The target is a Tll0287-like domain-containing protein from Gammaproteobacteria: MFRILLVLLGASAAITLANNTTGTRESEARDLVRQFVGELKPALKTAIQEGGPAHAVDVCATLAPAIMDELSNESGWTVRRVSLQPRNRNRAVPDEWEAEVLKTFDALQASGQPPATINHGAVVDGRYRYMQAQGVEPLCLNCHGETLSEPVRQALQTHYPEDQATGYSLGEVRGAISLIEPR

The starting binder is a 70-residue minibinder: QSEEEEEEEEGLTPIQRFVLRLIRRYRRKKESGTPPSARRTATYRRIIEELMSVDPSANRVYARAKRYLQ

This is the structural model for those sequences.
Amino acid sequence: MFRILLVLLGASAAITLANNTTGTRESEARDLVRQFVGELKPALKTAIQEGGPAHAVDVCATLAPAIMDELSNESGWTVRRVSLQPRNRNRAVPDEWEAEVLKTFDALQASGQPPATINHGAVVDGRYRYMQAQGVEPLCLNCHGETLSEPVRQALQTHYPEDQATGYSLGEVRGAISLIEPR
Amino acid sequence: QSEEEEEEEEGLTPIQRFVLRLIRRYRRKKESGTPPSARRTATYRRIIEELMSVDPSANRVYARAKRYLQ
Repeated sequence: MFRILLVLLGASAAITLANNTTGTRESEARDLVRQFVGELKPALKTAIQEGGPAHAVDVCATLAPAIMDELSNESGWTVRRVSLQPRNRNRAVPDEWEAEVLKTFDALQASGQPPATINHGAVVDGRYRYMQAQGVEPLCLNCHGETLSEPVRQALQTHYPEDQATGYSLGEVRGAISLIEPR
Repeated sequence: QSEEEEEEEEGLTPIQRFVLRLIRRYRRKKESGTPPSARRTATYRRIIEELMSVDPSANRVYARAKRYLQ
């Protein structure tokens, strides 16, 4: 009886430690998503207010990669945005695992799940990875919608001549923030 | 963010505001018990140089950035 109790206590401690470590990684990933959105979204809103949606394309083309690089540099995580229909072909082409997760995100949204609630965390090849779906909000339609103004089309042609990130409707998934934990 | 930091950010473009925030974060790290490595410092410099190339308006923010990251 006493030896059985010691084994059970040992198993409980191991389970508790494993859960805390996993929860810490997910919490860090969610915090990085909040930091990225918290930097980019206000800057884009300001850019639209000051110079319209075409100006916001100009700002985003430089600022979004800069924010991702700064967060990656500070946290040690790999911070990316990825899409099945990339805007930035140099950065946003998904790897094989990300592409499968994005297809799942599209299916979940099509079944009625709001994109803000769609996320996925998993250990892949020994490293924790986390993806948060990015939904199409009203503000996003200025540059991601079906009908774009001529100034927006010209800005996209300048910065993203291979852009594929148009033709979306409200509430669709347009991509994800994708994170890989430090080595 | 303090009221003084918010006042310093008034009138800045979105890119200039981000550069100013980068400088503040770098300075806090440099003055901490765990200053940035040479590799991390070079990443800050690269980011700021890229931002300045697309928003070349000269102001105190960009002059300060150059001094901190030499």

The site is a helical surface of the target, where a largely nonpolar patch (Ala43, Thr46, Ala47, Val59, Thr62, Leu63, Ala66, Ile67) lies alongside Asn73 and the acidic Glu39, Glu50, Asp69, Glu70 and Glu74. The binder meets it with its second and third helices. All structures and effects on binding described here are computed, and none comes from a laboratory measurement. Each mutant is compared with the parent sequence, meaning the best design up to that point.

Changing Ile15 to Val and Arg40 to Thr should make binding tighter. On the binder's second helix, the shorter Val15 rests on target Leu63, where isoleucine rested on Val59. On the third, Thr40 donates or accepts a hydrogen bond at target Asn73, which arginine only leaned against. Binder Arg17 also gains a salt bridge to target Glu50, while Arg21 loses its bridge to target Glu39. A small hydroxyl side chain plausibly suits the asparagine amide, although the two changes cannot be separated. Both enter the parent sequence.

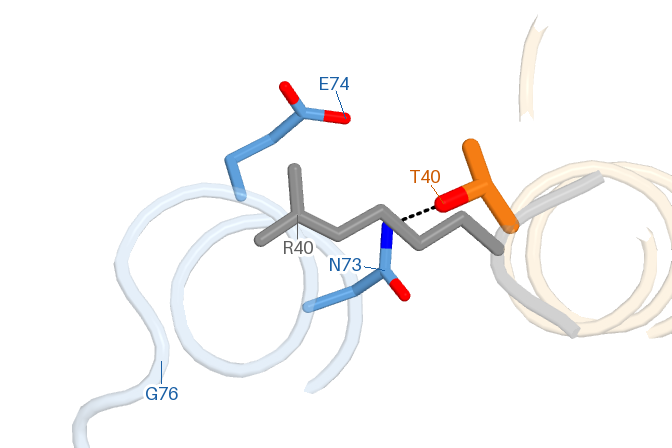
Arg40 to Thr near target Asn73, Glu74 and Gly76, with the old side chain in gray, the new one in orange and target residues in blue. Dashes in these pictures mark polar contacts in a single prediction; the discussion ignores those that don't recur across predictions.

The mutant carrying Thr40 to Arg and Val54 to Ile is predicted to underperform the parent sequence. Restoring arginine gives up the hydrogen bond to target Asn73. Further along the third helix, Ile54 reaches target Asp58 and Val59 instead of Thr62, and the binder settles in a different position. The lost bond or the added bulk could be responsible, and neither change is kept.

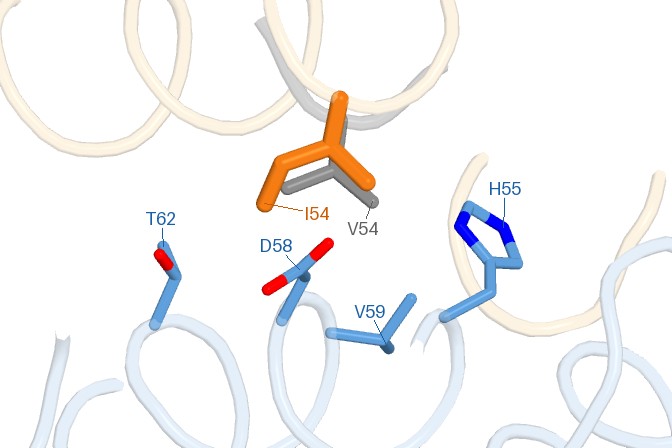
Val54 to Ile near target His55, Asp58, Val59 and Thr62, with the old binder superimposed on the new pose.

With Leu22 to Ala and Tyr44 to His, predicted affinity falls sharply. In the parent sequence, both residues lie against target Glu70, and Tyr44 also hydrogen-bonds to target Glu70 and Glu74. The mutant cannot be placed reliably on the target. Its smaller side chains may leave these glutamates poorly covered.

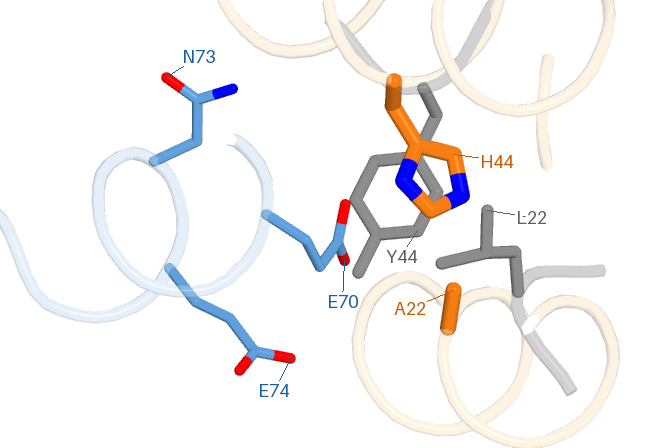
Tyr44 to His and Leu22 to Ala near target Glu70, Asn73 and Glu74.

Comparing Pro14 to Thr, Tyr44 to Trp and Arg46 to Leu with the parent sequence, the predicted advantage lies heavily with the parent. No dependable binding mode emerges. The changes affect the proline resting on target Thr46 and Ala47, the tyrosine bonded to the glutamates, and a salt bridge to target Asp69. Leucine removes the like-charge approach of binder Arg46 to target Arg91, but it cannot form that bridge. The share of each change is unresolved.

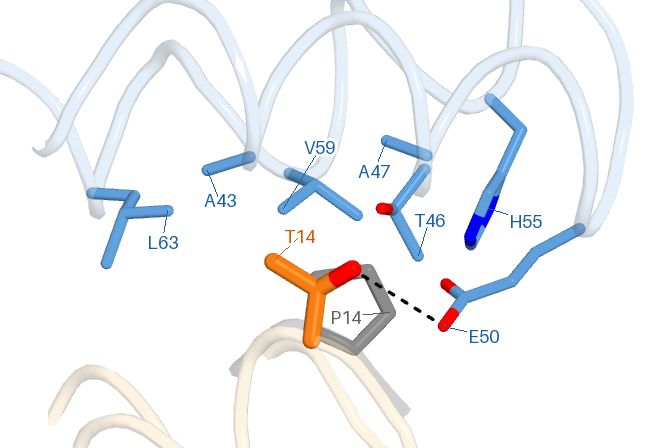
Pro14 to Thr near target Ala43, Thr46, Ala47, Glu50, Val59 and Leu63.

Against the parent sequence, the mutant with Leu22 to Phe, Arg39 to Phe and Leu51 to Met loses by a wide margin on predicted affinity. Its placement is uncertain. Binder Arg39 only grazed target Asn73, whereas Leu22 covered target Glu70 and Leu51 sat on target Thr62, Leu63 and Ala66. The replacements for the leucines remain hydrophobic, so shape may matter here as well as nonpolar character.

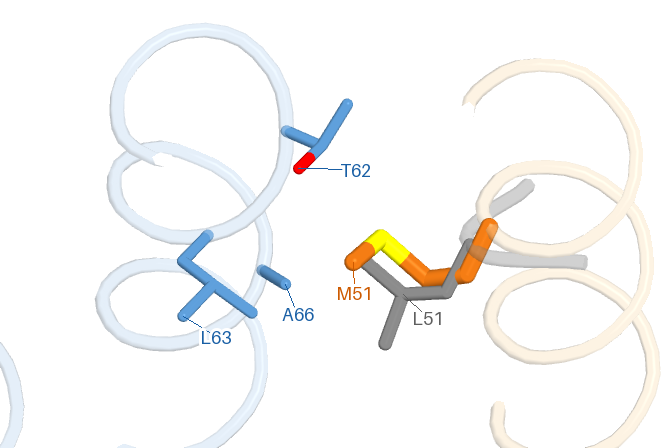
Leu51 to Met near target Thr62, Leu63 and Ala66, with the mutant overlaid on the earlier design's pose.

Between the parent sequence and the mutant with Val15 to Phe, Phe18 to Trp and Tyr44 to Phe, the better predicted binder is the parent, by far. The mutant has no well-defined position on the target. Binder Val15 and Phe18 both lay on target Leu63, with Phe18 extending to Ile67, and enlarging them together may crowd this patch. Phe44 also lacks the hydroxyl that bonded to target Glu70 and Glu74.

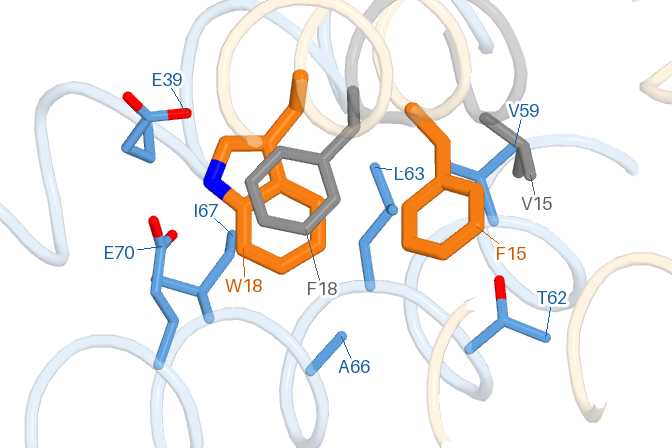
Phe18 to Trp and Val15 to Phe near target Val59, Leu63, Ala66 and Ile67, with the mutant overlaid on the earlier design's pose.

Introducing Arg39 to Lys, Tyr44 to Glu and Leu51 to Ile should make binding much weaker. Neither Lys39 nor Glu44 keeps a stable contact, and Ile51 only brushes target Thr62, Leu63 and Ala66. A carboxylate in place of the tyrosine is probably repelled by target Glu70 and Glu74. Isoleucine, which branches closer to the backbone than leucine, seems to fill the nonpolar patch less well.

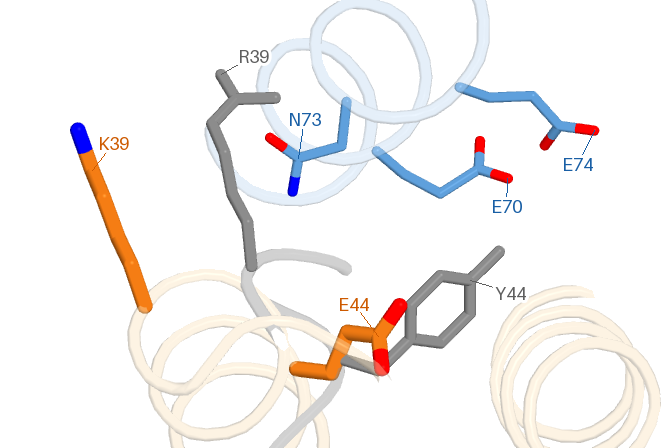
Tyr44 to Glu and Arg39 to Lys near target Glu70, Asn73 and Glu74.

The mutant carrying Pro14 to Asn and Arg39 to Pro is expected to perform below the parent sequence. Asn14 touches target Val59 in place of Thr46 and Ala47, while position 39 stays marginal to target Asn73. The loss may reflect displaced packing at position 14 or the backbone constraint of a new proline in the third helix.

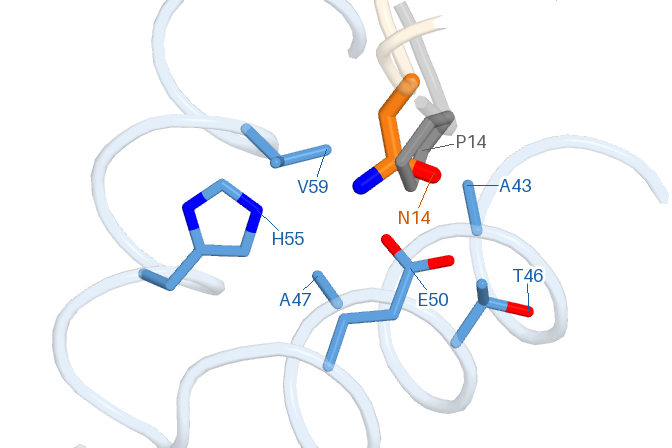
Pro14 to Asn near target Ala43, Thr46, Ala47 and Val59.

For Arg17 to Ser with Ile47 to Ala, predicted affinity drops steeply, and no reliable complex is obtained. Serine cannot reproduce the salt bridge to target Glu50. Alanine removes most of a third-helix side chain that spanned target Ala66, Asp69 and Glu70, probably leaving a gap in the middle of the interface.

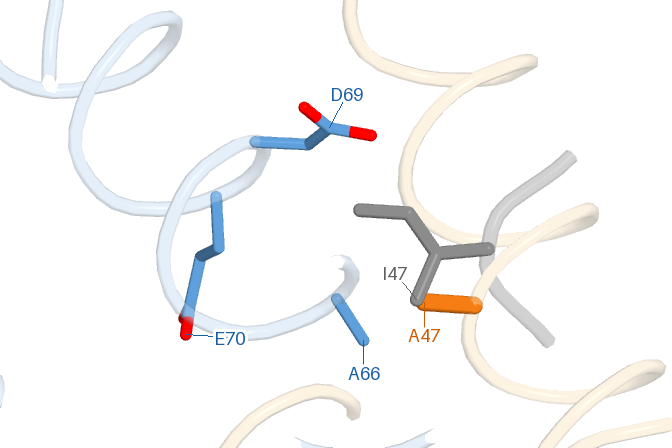
Ile47 to Ala near target Ala66, Asp69 and Glu70.

When Lys29 to Arg and Thr40 to Gln are set against the parent sequence, the predicted advantage goes to the mutant. Arg29, on the second helix, preserves the salt bridge to target Glu74. Gln40 packs against target Asn73 and forms hydrogen bonds involving the backbone of each residue. The longer neutral amide may engage the asparagine more fully, though arginine could also contribute. The gain comes despite binder Arg17 losing its bridge to target Glu50 and Tyr44 its hydrogen bond to target Glu70. Both changes join the parent sequence.

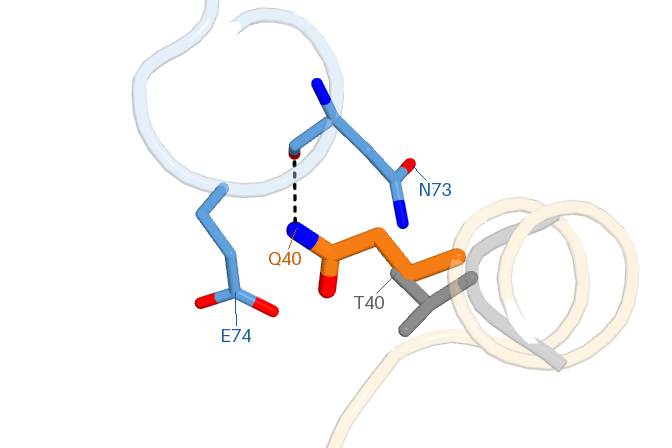
Thr40 to Gln near target Asn73 and Glu74.

Relative to this parent sequence, the mutant with Leu12 to Val and Lys in place of Leu22 loses heavily on predicted affinity. It finds no convincing placement. Binder Leu12 lies in a loop without lasting target contact, which directs suspicion to position 22. Lysine might seem a natural partner for target Glu70, but leucine's nonpolar packing there may matter more than a complementary charge.

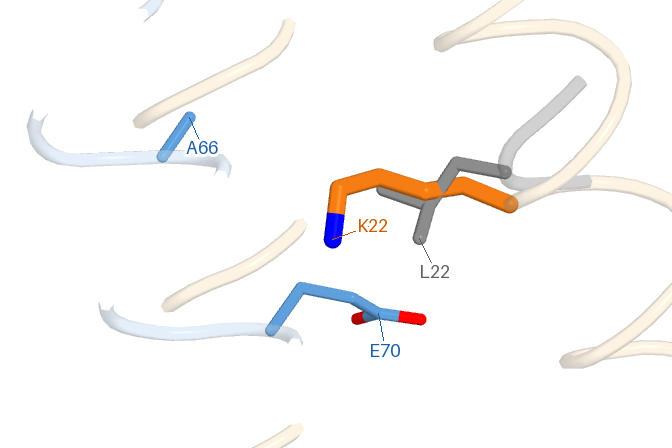
Leu22 to Lys near target Ala66 and Glu70.

Of the parent sequence and the mutant with Pro14 to Leu, Leu22 to Ile and Tyr44 to Trp, the parent is predicted to bind better. Leu14 keeps target Ala43 and Thr46 and adds Ala47, but Ile22 scarcely reaches target Glu70. Trp44 moves its packing and hydrogen bond from target Glu74 to Glu70. Tryptophan is thus compatible with a defined complex, and the earlier loss of placement cannot be assigned to it alone.

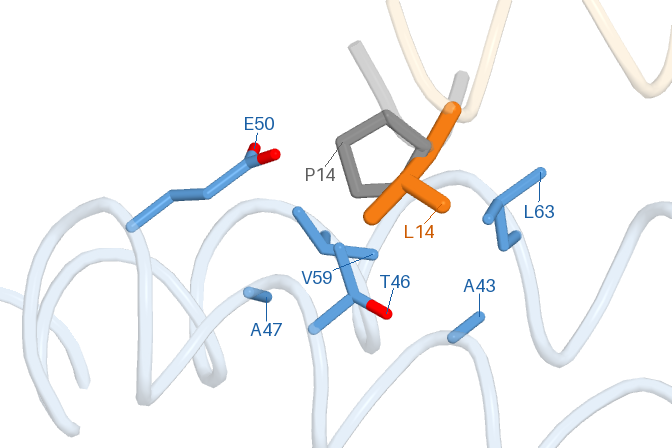
Pro14 to Leu near target Ala43, Thr46 and Ala47.

Changing Val15 to Gln and Leu51 to Phe should weaken binding greatly. Gln15 moves from target Leu63 to Val59, bringing a polar group to a nonpolar surface. Phe51 adds target Leu63 to its contacts with Thr62 and Ala66, yet binder Pro14 loses target Thr46 and binder Ile47 loses target Ala66. The larger ring may gain its contact at the expense of neighboring packing.

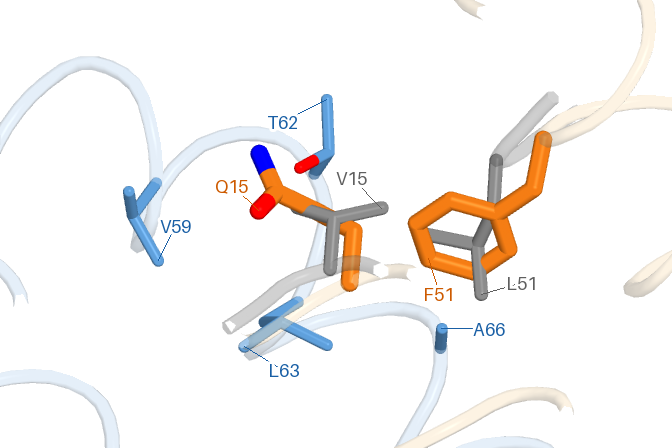
Leu51 to Phe and Val15 to Gln near target Val59, Thr62, Leu63 and Ala66.

The mutant carrying Arg17 to Glu, Arg29 to Trp and Gln40 to Glu is computed to fall far short of the parent sequence. Position 17 is out of steady contact before and after. Trp29 forfeits the salt bridge to target Glu74, Glu40 loses the hold on target Asn73, and the binder shifts. All three changes make the binder more negative, which probably suits this acidic surface poorly.

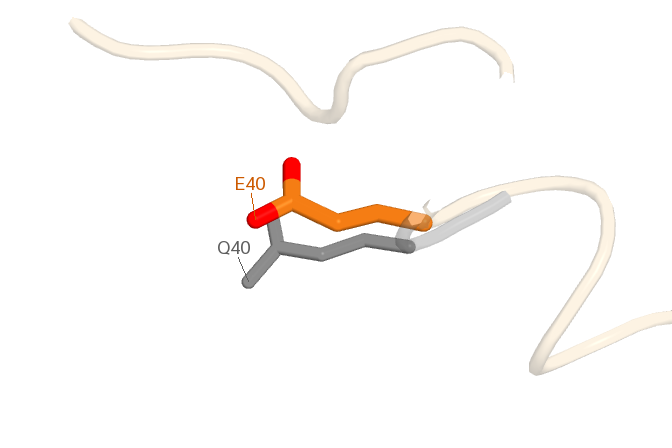
Gln40 to Glu, with the old binder superimposed on the new pose and no target residue near enough to draw.

With Leu22 to Tyr, Gln40 to Asn and Tyr44 to Lys, predicted affinity goes down markedly, and the binding mode is unresolved. Asn40 may be too short to hold target Asn73 as glutamine does, and Lys44 lacks the ring that lay on target Glu74. Tyr22 puts a bulky ring where leucine met target Glu70. Any of these could account for the loss.

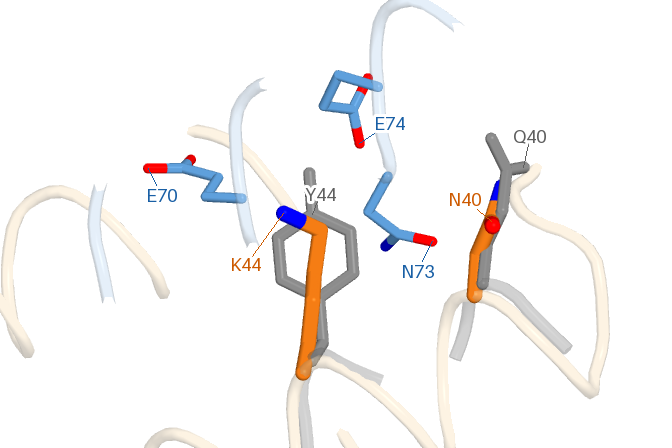
Tyr44 to Lys and Gln40 to Asn near target Glu70, Asn73 and Glu74, with the mutant overlaid on the earlier design's pose.

In the comparison of Pro14 to Asn and Ile47 to Leu with the parent sequence, the prediction favors the parent. Asn14 keeps target Ala43 but trades Thr46 for Val59. Leu47 retains target Ala66, Asp69 and Glu70, although nearby binder Leu51 loses target Thr62. Both mutants containing Asn14 leave target Thr46, suggesting that proline fits this edge better.

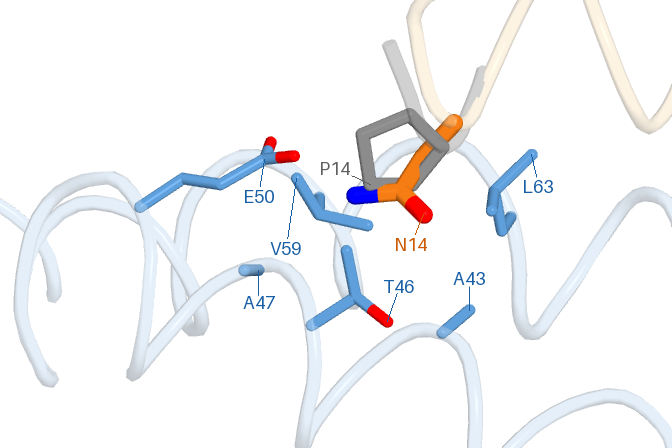
Pro14 to Asn near target Ala43, Thr46 and Val59.

Against the parent sequence, the mutant with Arg25 to Phe and Val54 to Thr loses substantially on predicted affinity. Binder Arg25 bridged target Glu39 and Glu70 from the second helix, whereas Phe25 merely rests on target Glu74. Thr54 keeps valine's contact with target Thr62. The lost charge pairing is the likelier cause, even though binder Arg21 takes up target Glu39.

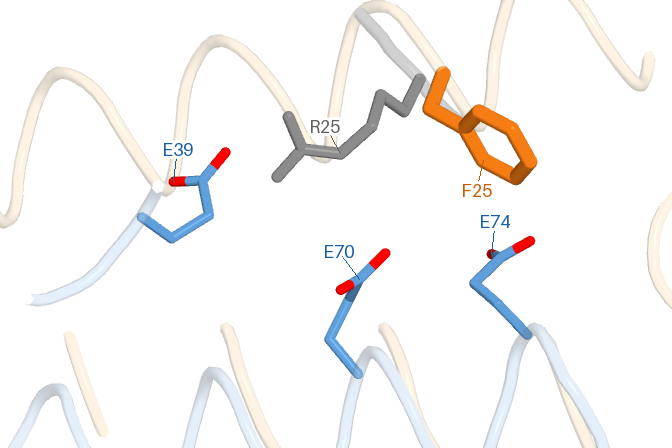
Arg25 to Phe near target Glu39, Glu70 and Glu74.

Of the parent sequence and the mutant with Ser37 to Thr, Arg60 to Pro and Tyr68 to His, the better predicted binder is the mutant. Position 37 lies in a binder loop and the other two in its fourth helix. None touches the target steadily before or after, so contacts do not explain the gain. All three changes are retained.

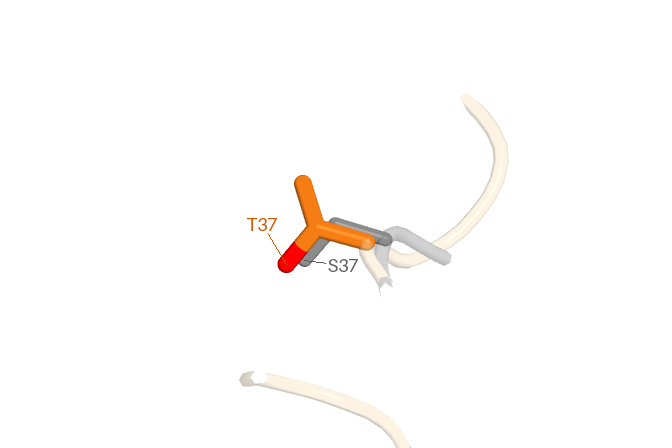
Ser37 to Thr, with no target residue near enough to draw.

This mutant is the best design overall, with a confidently modelled interface and far better predicted binding than the start. It carries Val15, Arg29, Thr37, Gln40, Pro60 and His68.

Its sequence is: QSEEEEEEEEGLTPVQRFVLRLIRRYRRRKESGTPPTARQTATYRRIIEELMSVDPSANPVYARAKRHLQ

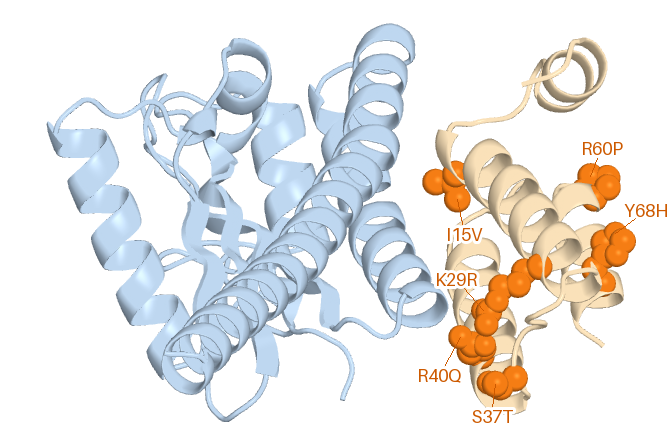
The final complex, with the target in pale blue, the binder in pale orange and side chains that differ from the start as orange spheres.

For this target, the predictions favor closely fitted nonpolar side chains bordered by basic and hydrogen-bonding ones, although no change was tested alone. The packing comes from binder Phe18 over target Leu63, Ala66 and Ile67, Leu22 on target Glu70, Ile47 across target Ala66, Asp69 and Glu70, and Leu51 on target Thr62 and Ala66. At the edges, binder Pro14 rests on target Ala43 and Thr46, and Val54 on target Thr62. The acidic residues are best met by arginine, with binder Arg25 at target Glu39 and Glu70, Arg29 at target Glu74, and Arg46 at target Asp69. Glutamine is preferred at binder position 40, facing target Asn73, and tyrosine at 44, offering a ring and a hydroxyl to target Glu74. The predictions disfavor adding acidic side chains opposite the glutamates, removing the arginine bridges, and resizing or reshaping the packed residues. Every mutant that replaces binder Pro14, Leu22, Tyr44, Ile47 or Leu51 is predicted to bind less well, even when the replacement is chemically similar.